Scientist: A glutamate sits beside a patch of leucine, isoleucine and valine on the helices of our target, 7,8-dihydroneopterin aldolase from Actinomycetota. Here is the target sequence: MAARQIIQGEPIVDTVFLRGIKVIARHGVLDLEKAIPQPFEIDLAVHGDFREAGQTDALDKAVDYSTLGSLAVEIATSRSFNLIEALAEAIAQVILSLSGVAEVEVTVRKMKAPVAFELDHAGVTMRRTLG

And here is the starting nanobody, numbered sequentially along its chain: QVQLQESGGGLVQAGGSLRLSCAASGRTLSYYTMGWFRQAPGKEREFVAAIRWSDGSTKYVDSVKGRFTISRDNSKNTVYLEMNSLKPEDTAVYYCGASLLRRLTESQTRYVLYWGQGTQVTVSS

Co-folded model of the target and the binder:
């Protein structure tokens, strides 16, 4: 069994998170959405066993949330996706590729969703695991 | 933003060798996996090789193993593809790509964030 032992009871599932990462970007299928940058927000929740980082106070044992945020921002600002599901998937796959990450939850919020009714935002939340 | 510029393509006889270069500018590459891809006429772009910048680990498509070598030069922000024992089947436009995935493989071309313009490699029989 890898670093997580479910057989011995409940696994250790710690979380490193960022909430409300703000980007101005172009994501959507409409011509207007592709032409004019709009506000999006991204939340990240990264699950793993972070006991060693907490016990040792050693930066090299931690999942670095500044790195997580920088990766999400780079993906969201480097290309335009038609679907926020595709943006969220790309972010999730990159973050899952980091050491110490067992699971990631990605939320992408489209703050100015082009709908015919009033709402605060539309979005997607997805969870991905290594396997 | 990362800008990628390929060079080193050309015409070569079967059995010959070429070295492709991909110069990167705009950002440090420490978080990136760099890859080479190729596209023959009428075919989709396919993965050839990748190198993770941080630790130099590599991956190759089976058809080029033992013939092609990917490498990097940190001081020049440049990725190379040394191509030996070239075959007519290797004829394609070769593209350099940059991804934030730590492993870049055949099924993950859609996660490439930046592409170069391509360099033509033609292998005559």
């Amino acid at each position: 069994m890898a670093a997580r032992q479910i057989i011995q009871g409940e696994p250790i599932v710690d979380t490193v998170f960022l909430r409300g990462i703000k980007v101005i970007a172009r994501h959507g299928v409409l011509d207007l959405e592709k032409a004019i940058p709009q506000p999006f927000e991204i939340d990240l929740a990264v699950h793993g066993d972070f006991r060693e980082a907490g016990q040792t106070d050693a930066l090299d044992k931690a999942v670095d949330y500044s790195t997580l945020g920088s990766l999400a921002v780079e993906i969201a600002t480097s290309r335009s996706f038609n679907l926020i599901e595709a943006l969220a998937e790309a972010i999730a796959q990159v973050i899952l590729s980091l050491s110490g990450v067992a699971e990631v939850e990605v939320t992408v919020r489209k703050m100015k969703a082009p709908v015919a009714f009033e709402l605060d935002h539309a979005g997607v939340t997805m969870r991905r695991t290594l396997g | 933003q990362v800008q990628l510029q390929e060079s080193g393509g050309g015409l070569v006889q079967a059995g010959g060798s070429l070295r492709l270069s991909c110069a990167a500018s705009g950002r440090t590459l420490s978080y990136y996996t760099m890859g080479w891809f190729r596209q023959a006429p009428g075919k989709e772009r396919e993965f050839v090789a990748a190198i993770r910048w941080s630790d130099g680990s590599t991956k190759y498509v089976d058809s080029v193993k033992g013939r092609f070598t990917i490498s990097r030069d940190n001081s020049k922000n440049t990725v190379y593809l040394e191509m030996n024992s070239l075959k007519p089947e290797d004829t394609a436009v070769y593209y350099c790509g940059a991804s934030l995935l730590r492993r870049l493989t055949e099924s993950q071309t859609r996660y490439v964030l930046y592409w170069g313009q391509g360099t033509q490699v033609t292998v005559s029989s």

How do they meet?

Colleague: That glutamate, target E74, forms a salt bridge with binder R27 and hydrogen bonds with binder Y32, both in CDR1, and with Y114 in CDR3. The remaining contacts all come from CDR3. Every structure and outcome here is a computed prediction, untested by experiment.

Scientist: Each round makes swaps in the best design so far and is judged against it. Does the R102G variant lose affinity for the target?

Colleague: Yes, it is predicted to. Binder R102 lies against target S97 and L98, and its backbone hydrogen-bonds to S97. Glycine removes the side chain and may loosen the loop, though the variant's placement is uncertain. R102 stays.

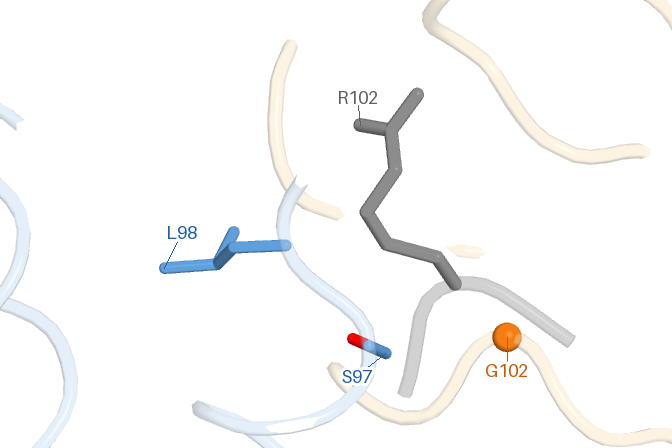
R102G near target S97 and L98, with the old side chain gray, the new one orange and target residues blue. Throughout, dashed lines are the polar contacts of just the one model drawn; a bond that most other predictions lack is treated as absent in the text.

Scientist: What is the expected binding outcome of L100N with Y111F?

Colleague: Probably much weaker binding, with no reliable pose, so both are dropped. Binder L100 nestles among target L71, E74, I75 and V94, while Y111 rests on A90 and Q93. Polar asparagine seems ill suited to that greasy patch, but phenylalanine also removes a hydroxyl, and the effects can't be separated.

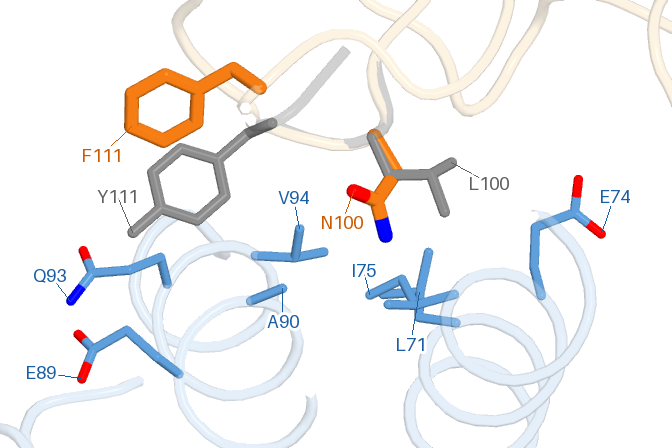
L100N and Y111F, overlaid on the earlier pose, near target L71, I75, A90, Q93 and V94.

Scientist: Give me a call on L113I plus Y114N: keep, cut, or indifferent?

Colleague: Cut; predicted binding worsens. Binder L113 touches target R79, and Y114 lies against E74 and S78 while hydrogen-bonding to E74. Isoleucine changes shape, and asparagine lacks tyrosine's reach. Either could matter, and the new contacts are unclear.

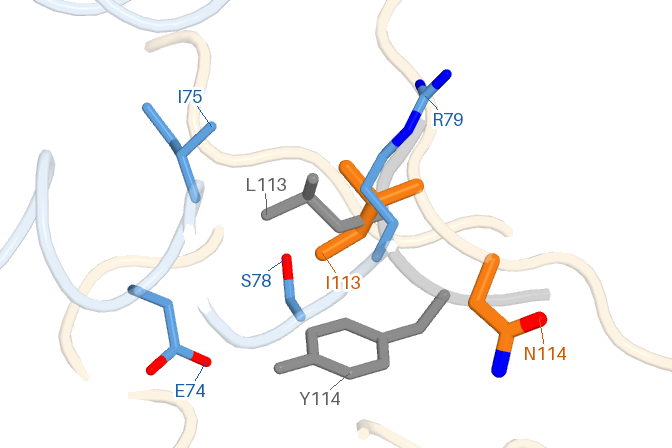
L113I and Y114N beside target E74, I75, S78 and R79.

Scientist: Does the variant with L101I and Y111M outperform the starting design?

Colleague: Yes, in the predictions, and it becomes the best design so far. Binder I101 still touches target Q93 and V94, and M111 still touches A90 and Q93. Binder R103 also gains a hydrogen bond to the backbone of target L96. The loop may settle differently, but this round can't credit either swap alone.

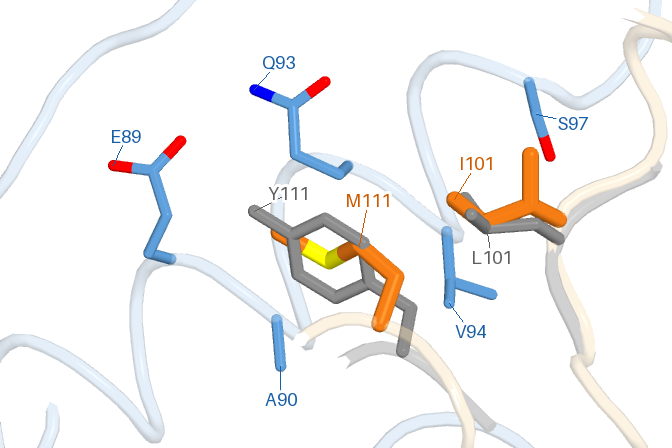
L101I and Y111M near target A90, Q93 and V94.

Scientist: What would you expect L100I to do to binding strength, if anything?

Colleague: Probably weaken it greatly, so we keep leucine, which now contacts target L71, E74 and V94. Isoleucine is equally greasy but branches nearer the backbone, suggesting that shape matters here. The variant can't be placed with confidence.

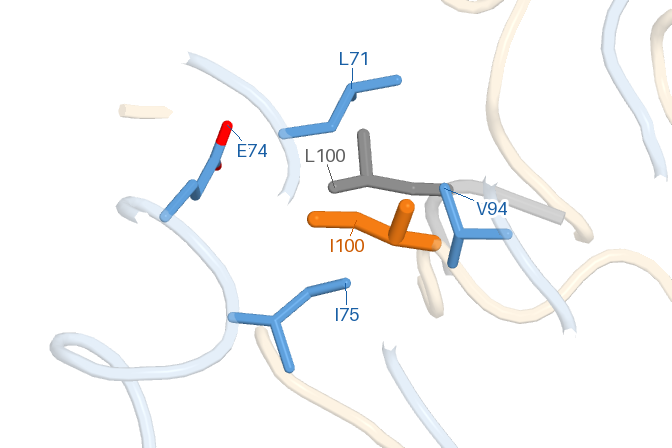
L100I among target L71, E74, I75 and V94.

Scientist: Suppose R103G were present. Would this become a poorer binder?

Colleague: Yes, a far poorer one by prediction, with an uncertain pose. Binder R103 has that hydrogen bond to the target L96 backbone and leans on S97. Glycine offers no reach and adds flexibility, either of which could hurt. R103 remains.

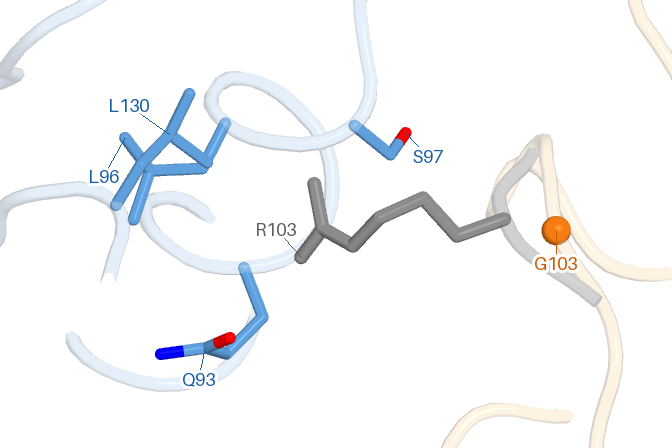
R103G near target Q93, L96 and S97.

Scientist: Does the L100F variant lose affinity?

Colleague: Yes, the predicted loss is large, and we discard it. No dependable pose emerges, but a rigid ring may be too bulky where leucine fits against target L71, E74 and V94. Being hydrophobic appears not to be enough.

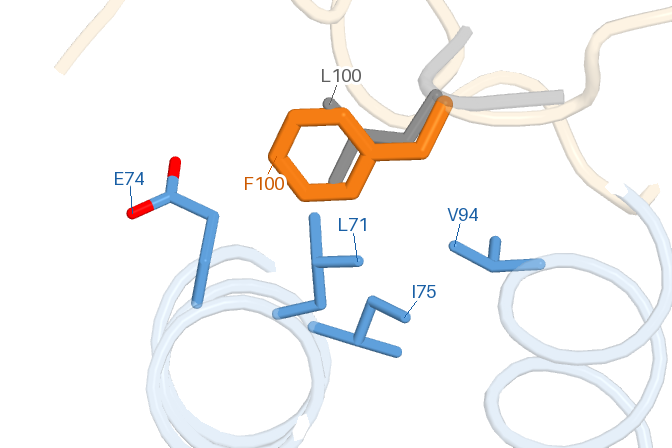
L100F among target L71, E74, I75 and V94.

Scientist: What is the expected outcome of L113I alone?

Colleague: Probably diminished binding, so leucine stays. Binder L113 now lies across target I75, S78 and R79. Isoleucine's branching may fit that surface less well, although its contacts are unresolved. This swap is costly even without Y114N.

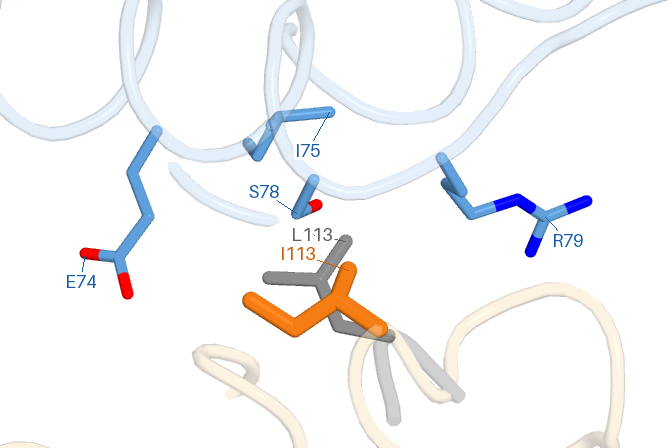
L113I beside target I75, S78 and R79.

Scientist: And your call on L113R?

Colleague: Cut; modelled binding worsens sharply. Arginine would put a positive charge where leucine meets greasy target I75 and positively charged R79. That mismatch is plausible, but there is no trustworthy pose to confirm it.

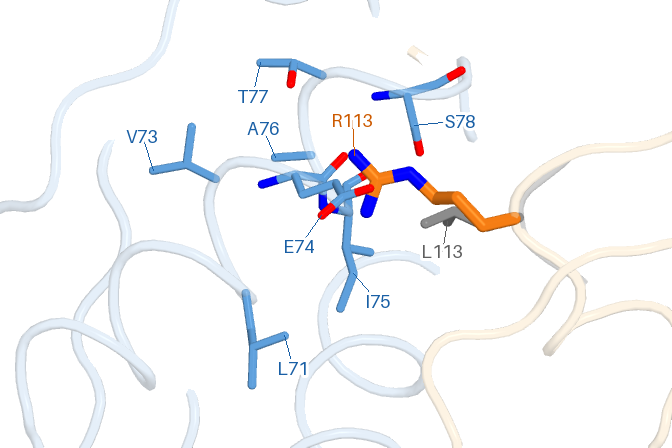
L113R, overlaid on the earlier pose, near target E74, I75 and S78.

Scientist: Does R27K with Y114F outperform the best design so far?

Colleague: No, it is predicted to fall far short, and neither is kept. Both binder residues bond to target E74. Lysine keeps the charge but lacks arginine's forked tip, and phenylalanine lacks the hydrogen-bonding hydroxyl. With paired swaps and a doubtful pose, I can't divide the blame.

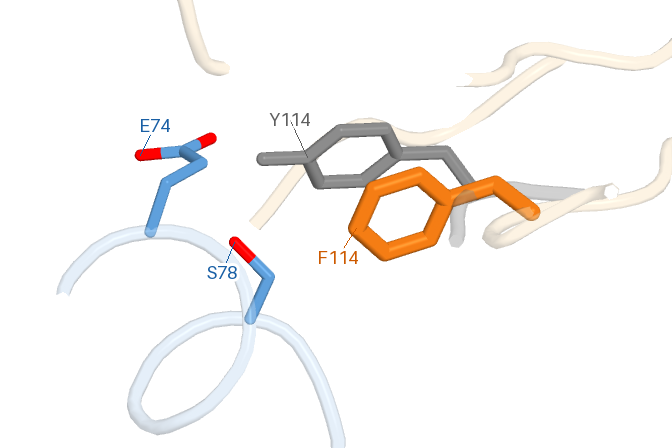
Y114F beside target E74 and S78.

Scientist: What would you expect M111Y to do?

Colleague: Probably strengthen binding, so we carry it forward. Both side chains touch target A90 and Q93, though the flat ring may cover them better. With tyrosine restored, only L101I differs from the start, so that swap is favorable by itself.

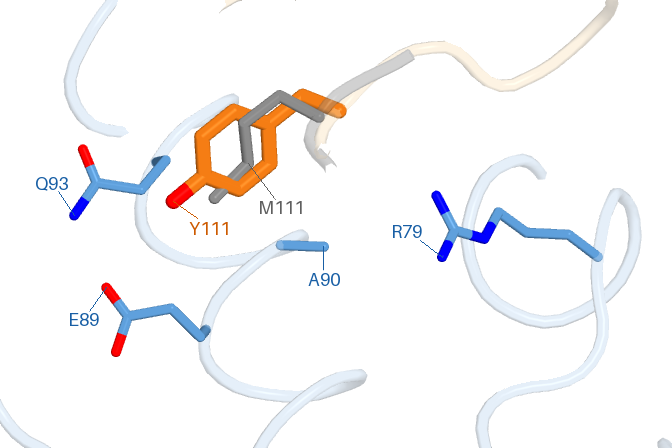
M111Y near target E89, A90 and Q93.

Scientist: Suppose we add R102Q. Would that make a poorer binder?

Colleague: Yes, a poorer one in the model, so arginine stays. Glutamine preserves the backbone hydrogen bond and packing with target S97, and binder Y111 even gains contact with target E89. The contacts don't explain the loss; arginine's length or charge may matter.

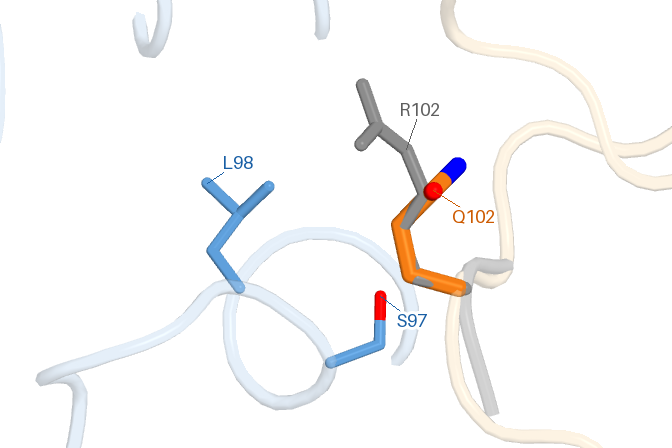
R102Q beside target S97 and L98.

Scientist: Does the T109L variant lose affinity?

Colleague: No, it gains predicted affinity and becomes the best design so far. Neither side chain touches the target steadily, and contacts actually disappear between binder R103 and target S97, and binder Y111 and target A90. An effect on CDR3's shape is possible, but that is a guess.

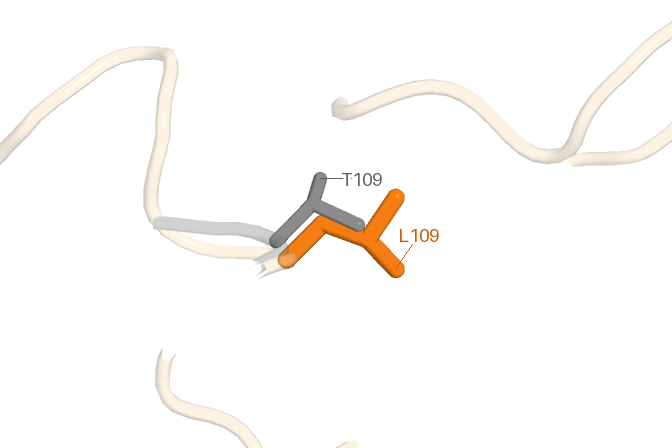
T109L, with no target residue close enough to be drawn.

Scientist: What outcome is expected for R27S with L100M?

Colleague: Probably much weaker binding, so both go. Serine loses the salt bridge to target E74 and makes no lasting contact. Methionine still meets target L71, E74 and V94, but binder I101 slips off V94. Lost charge pairing, altered packing or both could be responsible.

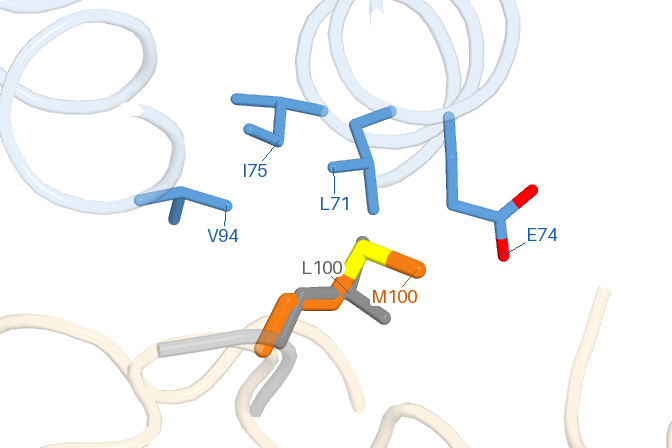
L100M among target L71, E74, I75 and V94.

Scientist: Keep, cut, or indifferent on R110F?

Colleague: Keep; computed binding improves. Binder position 110 retains its backbone hydrogen bond to target R79, and the new ring packs against target A86 and A90. Binder Y111 also regains A90. Those small alanines seem to leave a nonpolar surface that suits a ring.

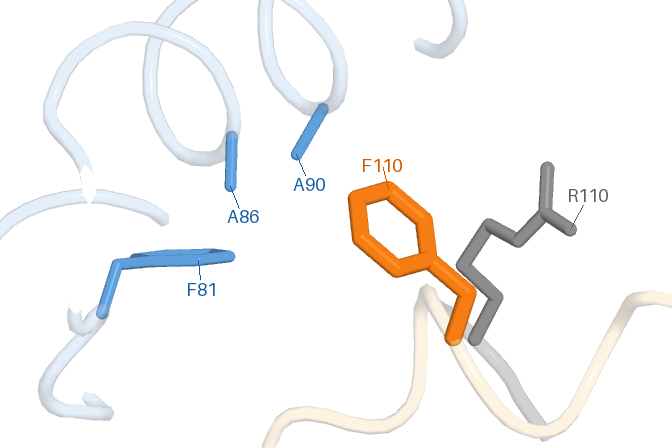
R110F near target F81, A86 and A90.

Scientist: Which design is best overall?

Colleague: The one carrying L101I, T109L and R110F, predicted to bind far better than the start, with a confidently modelled interface. Its sequence is: QVQLQESGGGLVQAGGSLRLSCAASGRTLSYYTMGWFRQAPGKEREFVAAIRWSDGSTKYVDSVKGRFTISRDNSKNTVYLEMNSLKPEDTAVYYCGASLIRRLTESQLFYVLYWGQGTQVTVSS

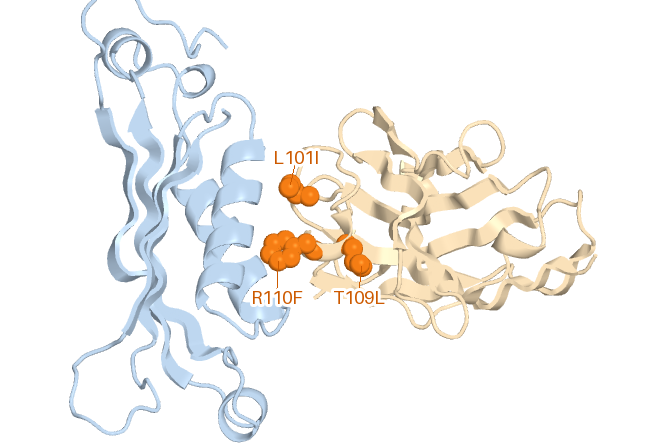
The final complex, target pale blue and binder pale orange, with side chains that differ from the start as orange spheres.

Scientist: So what does this target want from a binder?

Colleague: The predictions favor surrounding target E74 with binder R27, Y32 and Y114, although none was varied alone. Beside them, they favor closely fitted hydrophobic side chains: leucine at 100 against target L71 and V94, isoleucine at 101 against Q93 and V94, and leucine at 113 against I75 and R79.

They also favor aromatic rings at binder 110 and 111 over target A86, A90 and Q93, and arginines at 102 and 103, which finally meet target S97 and Q93 respectively. The backbones of binder F110 and V112 hydrogen-bond to target R79, and leucine at 109 helps for unclear reasons.

They argue against isoleucine or phenylalanine at 100, isoleucine or arginine at 113, and shortening the arginines at 102 and 103. Swaps that remove bonds to target E74 also call for caution.